Student: The target is a DinB family protein from a Chloroflexota bacterium: MSERKEALRSHMELQHAASWAVLEGLKESDMSVEVYSAVEGTWTVKDLIGHLADGERGNLGQAQRLVAGEQTVPPDFDLDRWNRGAVRKAANRSSAELLTTIADSYSRALSFLESLDDMDLDKVGLHSSGAMMTTEDFLSRMVDHRLQHVTDIQAALG

The starting binder is this minibinder: MTEPVTPEEFRAAIDRLAERHGDDPIVANFVRNIRKVERSGNQSEIQWYGIALRRALREKEAA

Predicted structure:
Amino acid sequence: MSERKEALRSHMELQHAASWAVLEGLKESDMSVEVYSAVEGTWTVKDLIGHLADGERGNLGQAQRLVAGEQTVPPDFDLDRWNRGAVRKAANRSSAELLTTIADSYSRALSFLESLDDMDLDKVGLHSSGAMMTTEDFLSRMVDHRLQHVTDIQAALG
Amino acid sequence: MTEPVTPEEFRAAIDRLAERHGDDPIVANFVRNIRKVERSGNQSEIQWYGIALRRALREKEAA
Repeated sequence: MSERKEALRSHMELQHAASWAVLEGLKESDMSVEVYSAVEGTWTVKDLIGHLADGERGNLGQAQRLVAGEQTVPPDFDLDRWNRGAVRKAANRSSAELLTTIADSYSRALSFLESLDDMDLDKVGLHSSGAMMTTEDFLSRMVDHRLQHVTDIQAALG
Repeated sequence: MTEPVTPEEFRAAIDRLAERHGDDPIVANFVRNIRKVERSGNQSEIQWYGIALRRALREKEAA
């Protein structure tokens, strides 16, 4: 494994471990706690877990398509509409099921990284956010984005 | 090494990208997402999108 791949793997493992410790300690009573308030609605802890579950799976799929030379997302991808759908779908799934989805996507992301060379990590493609990102950015985004939201969950639970 | 994005830089960069490159549907979609993030006040997302915005401007204006 190249020094670059080792550094990325270590980063992913560190961010995962930190955020996962918080997620696995959540209680059912925490799920309804409001984390964000916005003019257009509120996001609870469960809404965020649902967002993370679908977002991380989607992000990995985009990275896999990028390396394969395929279109990651359409140019007109509507992230806001997709996120609203993810939250609605999460309402019908248990928190345990959503956490299992997150853990599975993470395990697959590490296996995917092991299959790559450094040239693969430099490939650039369209991310669902509208940003142009490298394969390395796609993988680091999965864990960095999760830790950011988990930190906000911790702050909300006080 | 990535410096934090100031609110002034964030707003100026959004406006620049929209004005100069908004005919590109990818840019238009990105700008729409950025403006929603700005309105939300989520500082973690604002910083992430600010860094991505710097990259987008660099790439579009280097071409």

Tutor: The structures and every effect on binding described here come from computation, not from measurement.

Student: What does R55→L do?

Tutor: It comes out behind the starting design in the prediction. The edit trades a positive charge in the binder's third helix for a hydrophobic side chain, but neither version has a reliable placement on the target, so contacts cannot explain the difference.

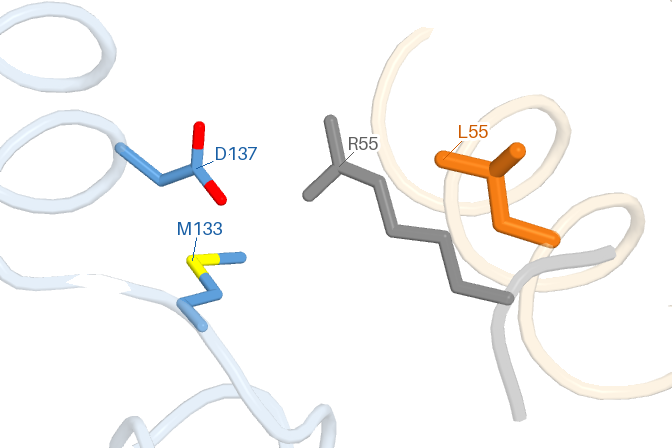
R55→L near target M133 and D137, with the old side chain in gray, the new one in orange and target residues in blue. These views use one predicted model apiece and draw its polar contacts as dashes; the text counts only contacts that most of the models share.

Student: And F30→D/E45→D?

Tutor: The predicted effect is negative. An aromatic ring in the second helix becomes a small acid, and an acid in the third gets shorter. The binding position stays uncertain, and the two edits cannot be separated.

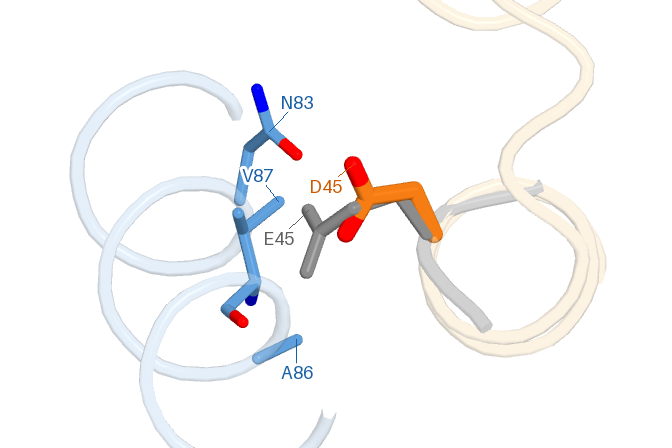
E45→D with target N83, A86 and V87, the old binder overlaid on the new pose.

Student: What about F30→Y/E45→D?

Tutor: This variant is also expected to be a weaker binder than the start. Tyrosine keeps the ring and adds a hydroxyl, but there is still no dependable interface to interpret.

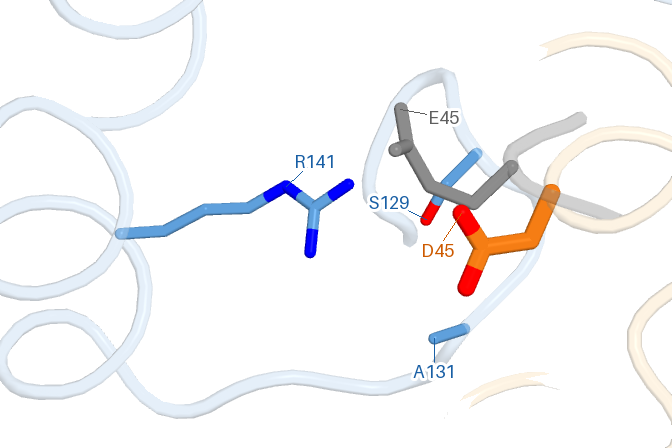
E45→D with target S129, A131 and R141, the old binder overlaid on the new pose.

Student: How does W48→F fare?

Tutor: The modelled interaction gets much stronger, making this the running best. The binder now takes up a well-defined position, with F48, in its third helix, resting against target S129, M133 and R141. A phenyl ring suits methionine and the hydrocarbon stretch of arginine, and it may fit where the larger tryptophan does not.

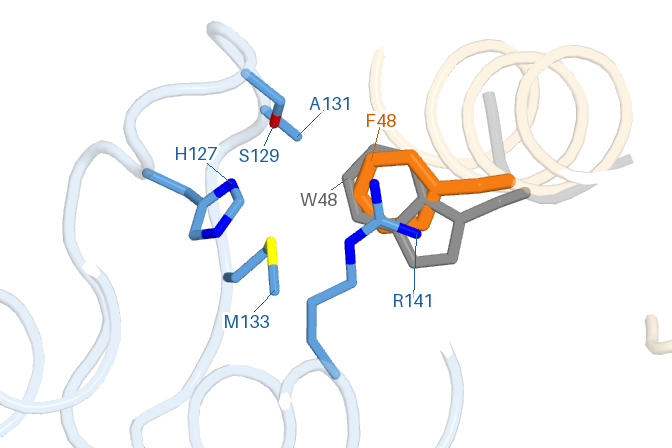
W48→F among target H127, S129, A131, M133 and R141.

Student: What happens with S40→G/F48→Y?

Tutor: It is predicted to bind far more weakly, and the defined placement disappears. Tyrosine adds a hydroxyl to the ring that lies against target M133 and R141, where it may lack room or a partner. Binder S40 has no consistent target contact, but glycine could loosen the end of the second helix, so either edit may be responsible.

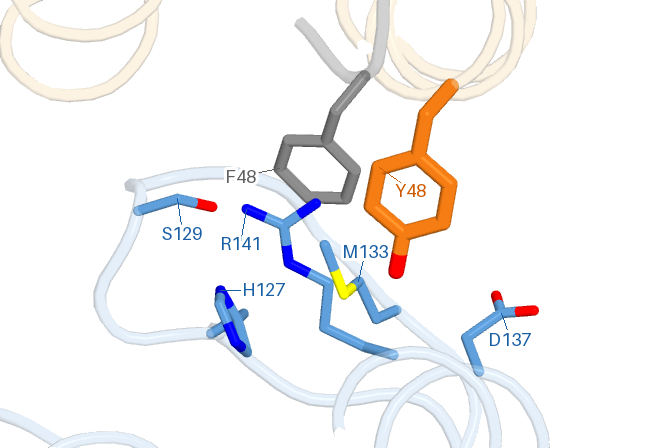
F48→Y with target H127, S129, M133, D137 and R141.

Student: And I51→K?

Tutor: It comes out ahead in the prediction and is carried forward with F48. Neither side chain at this third-helix position touches the target consistently. The binder even loses a hydrogen bond from N29 to the backbone of target P75, and a salt bridge from R55 to target D137. The contacts do not account for the gain.

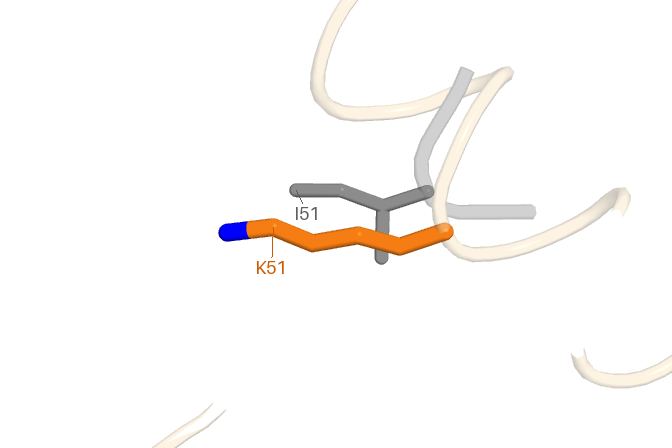
I51→K, with no target residue near enough to be drawn.

Student: What comes of F30→L/E59→F?

Tutor: The modelled interaction gets weaker. Binder F30 lies across target G130 and A131, whereas leucine reaches only G130. Such small residues leave a strand exposed, which a flat ring may cover better. Binder E59 only grazes target M132, and F59 finds no lasting partner. Binder A52 gains packing with target A131 and the R55 bridge to target D137 returns, but that does not compensate.

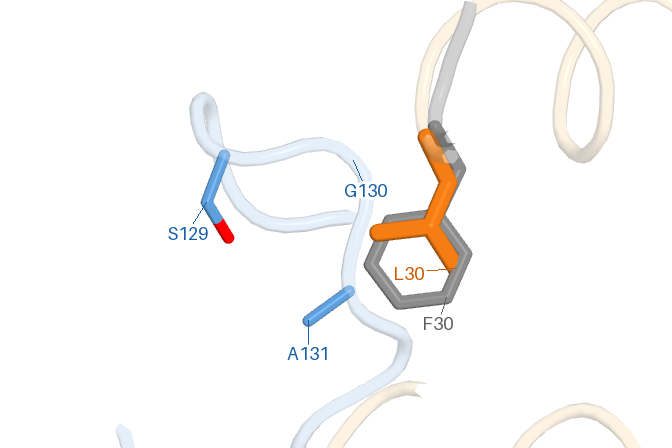
F30→L beside target S129, G130 and A131.

Student: What does S44→L do?

Tutor: The predicted effect is strongly negative. Serine and leucine both sit against target Q148 from the binder's third helix, so the extra bulk gains no new partner, while binder F48 loses its contact with target S129. The branched side chain may nudge the helix out of position.

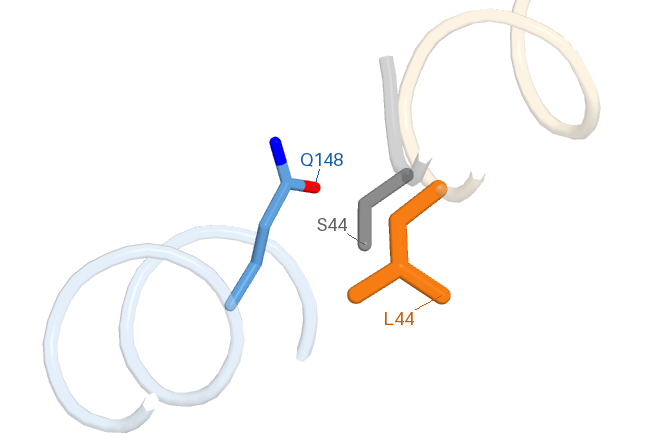
S44→L next to target Q148.

Student: And F30→R/S44→D?

Tutor: This is expected to be a much weaker binder, and its placement becomes unreliable. Charges replace both the ring covering target G130 and A131 and the serine beside target Q148. Burying either charge could be costly, and aspartate might also be repelled by nearby target D144, but neither edit is seen alone.

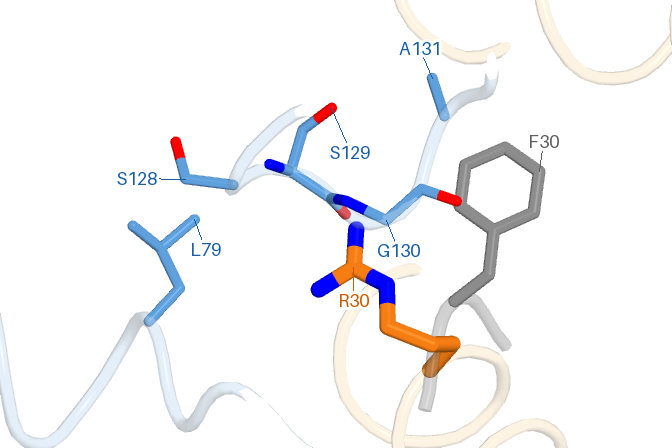
F30→R with target L79, S128, S129, G130 and A131, the variant overlaid on the earlier design's pose.

Student: How about E45→M?

Tutor: It comes out far behind in the prediction. Binder E45 forms a salt bridge with target R141. Methionine has a similar length but no charge, and with it the binder no longer settles in a clear position. This single edit suggests that the charge pair anchors the interface.

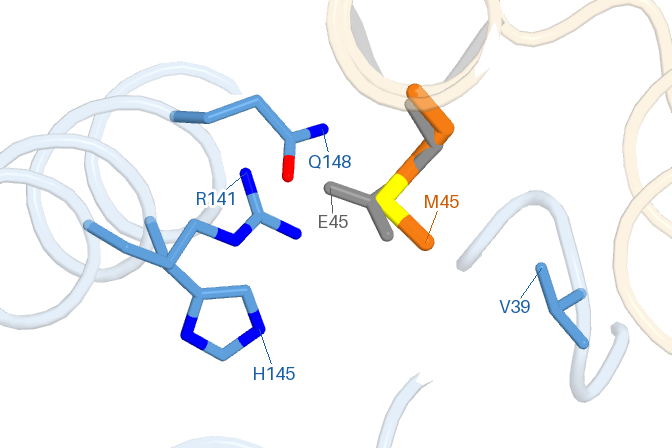
E45→M with target V39, R141, H145 and Q148.

Student: What is the result of N33→I?

Tutor: It is predicted to bind more weakly. N33, in the binder's second helix, hydrogen-bonds to the backbone of target S129. Isoleucine cannot do that and merely brushes target S128, S129 and G130. Binder Y49 picks up a bond to the S129 backbone, yet this loop seems to prefer a polar partner at position 33.

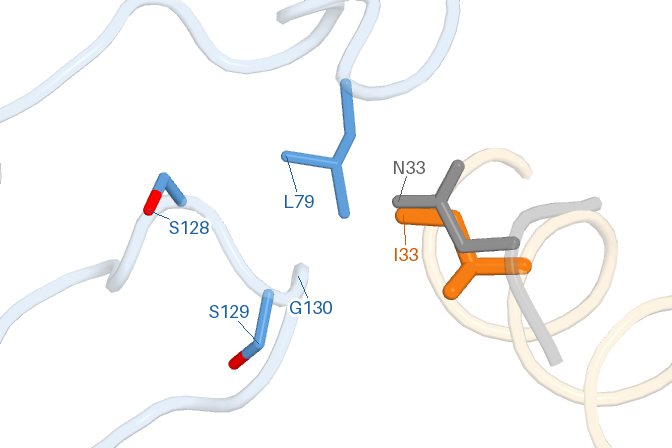
N33→I with target L79, S128, S129 and G130.

Student: And P25→A/F48→L?

Tutor: The modelled interaction gets much weaker. Binder position 25 loses a light touch on target P75. Leucine at 48 keeps target M133 and R141 but exchanges S129 for D137. Binder Y49 gains contacts with target A131, M133 and R141, while binder S44 leaves target Q148. That suggests a shifted, poorer fit, though losing the proline may contribute as well as losing the ring.

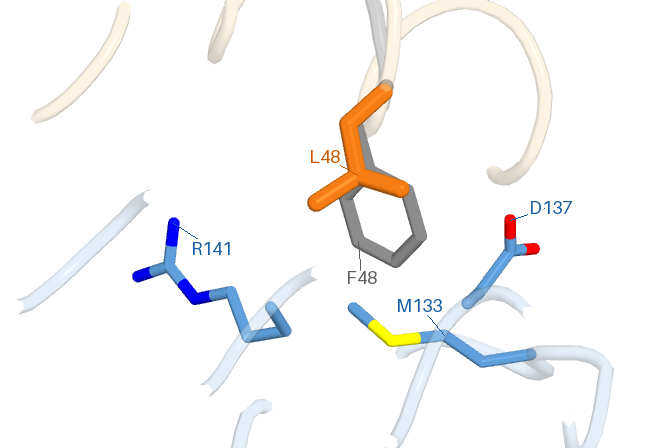
F48→L with target M133, D137 and R141, the old binder overlaid on the new pose.

Student: What about A52→F/E59→D?

Tutor: The predicted effect is positive, and both edits join the running best. In the third helix, A52 only just reaches target A131, whereas F52 spreads over target A131, M132, M133 and D137. Binder K51 now forms a salt bridge with target D137, and binder E45 a hydrogen bond with target Q148, although S44 and F48 loosen from target Q148 and S129 respectively. Position 59 loses its faint contact with target M132. The ring filling spare space is the likelier cause, but it is not isolated.

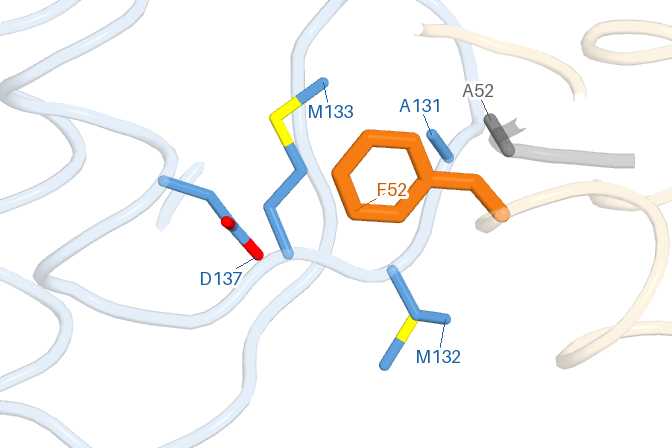
A52→F with target A131, M132, M133 and D137.

Student: How does E38→H turn out?

Tutor: It comes out behind in the prediction. Neither residue at this second-helix position keeps a target contact. Elsewhere, binder S44 regains target Q148, but binder I26 loses target P75 and L126, and binder S40 loses target A38. The effect appears indirect, perhaps a shift of the second helix.

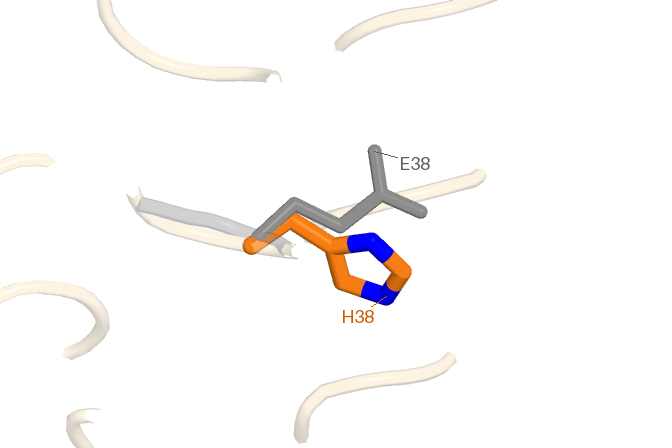
E38→H, the old binder overlaid on the new pose, with no target residue near enough to be drawn.

Student: And I34→S/S44→F?

Tutor: This variant is expected to be a stronger binder and becomes the running best. Binder S44 by now only skims target Q148, whereas F44 lies along a target helix against D144, H145 and Q148. Binder S40 loses target A38 and V39, and binder E45 loses its bond to target Q148. Position 34, in the second helix, has no regular target contact either way, so the ring is the more plausible contributor. Leucine's earlier result suggests that flat shape matters more than hydrophobicity, although the surrounding binder has changed since.

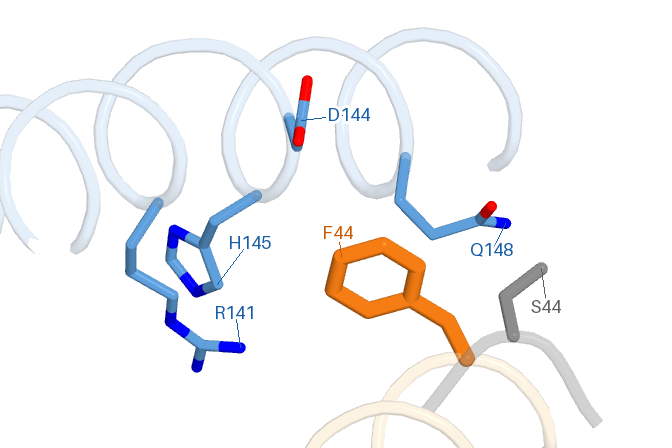
S44→F with target R141, D144, H145 and Q148.

Student: What does F30→L/F44→S do?

Tutor: It is predicted to bind more weakly. Leucine at 30 still touches target G130 and A131, while serine at 44 keeps only target Q148, giving up D144 and H145. This supports a role for the ring at 44, though leucine at 30 may share in the loss.

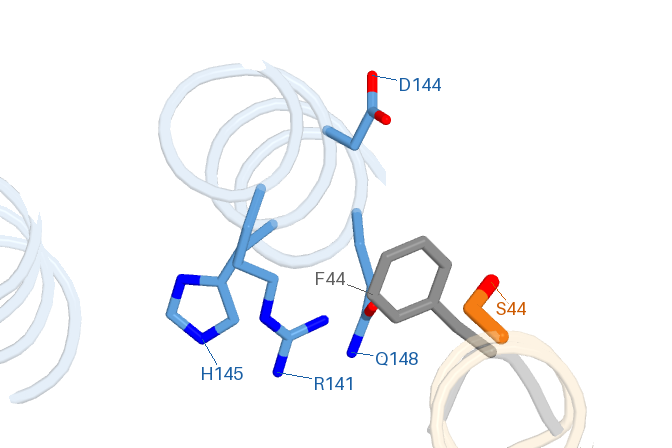
F44→S with target R141, D144, H145 and Q148.

Student: Which design is best overall?

Tutor: The one carrying I34→S/S44→F/W48→F/I51→K/A52→F/E59→D, which is predicted to bind far more tightly than the start, with a well-defined interface: MTEPVTPEEFRAAIDRLAERHGDDPIVANFVRNSRKVERSGNQFEIQFYGKFLRRALRDKEAA

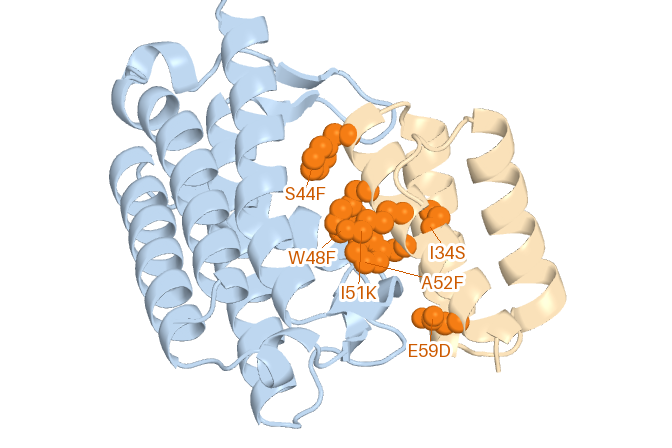
The whole final complex, with the target in pale blue, the binder in pale orange and the side chains that differ from the start as orange spheres.

Student: So what does this target want from a binder?

Tutor: The predictions favor a row of phenylalanines along the binder's third helix: F44 against target D144, H145 and Q148, F48 against M133 and R141, and F52 against A131, M133 and D137. Only F48 is supported by a single edit. Complementary charges flank the rings, with binder E45 pairing with target R141, and binder K51 and R55 with target D137. Binder Y49 rests on target S129.

On the second helix, they favor a ring at 30 over target G130 and A131, and a hydrogen-bonding side chain at 33 for the backbone of target S129. The modelled interface also has hydrophobic binder I26 on target P75 and L126, binder N29 bonding to the backbone of target F77, and binder K36 pairing with target D80.

They disfavor removing the charge at binder position 45, tryptophan at 48, leucine at 44, isoleucine at 33 and histidine at 38, even though 38 makes no lasting contact. Variants with tyrosine or leucine at 48, or any tried replacement for F30, also come out behind in the prediction, though always alongside a second edit.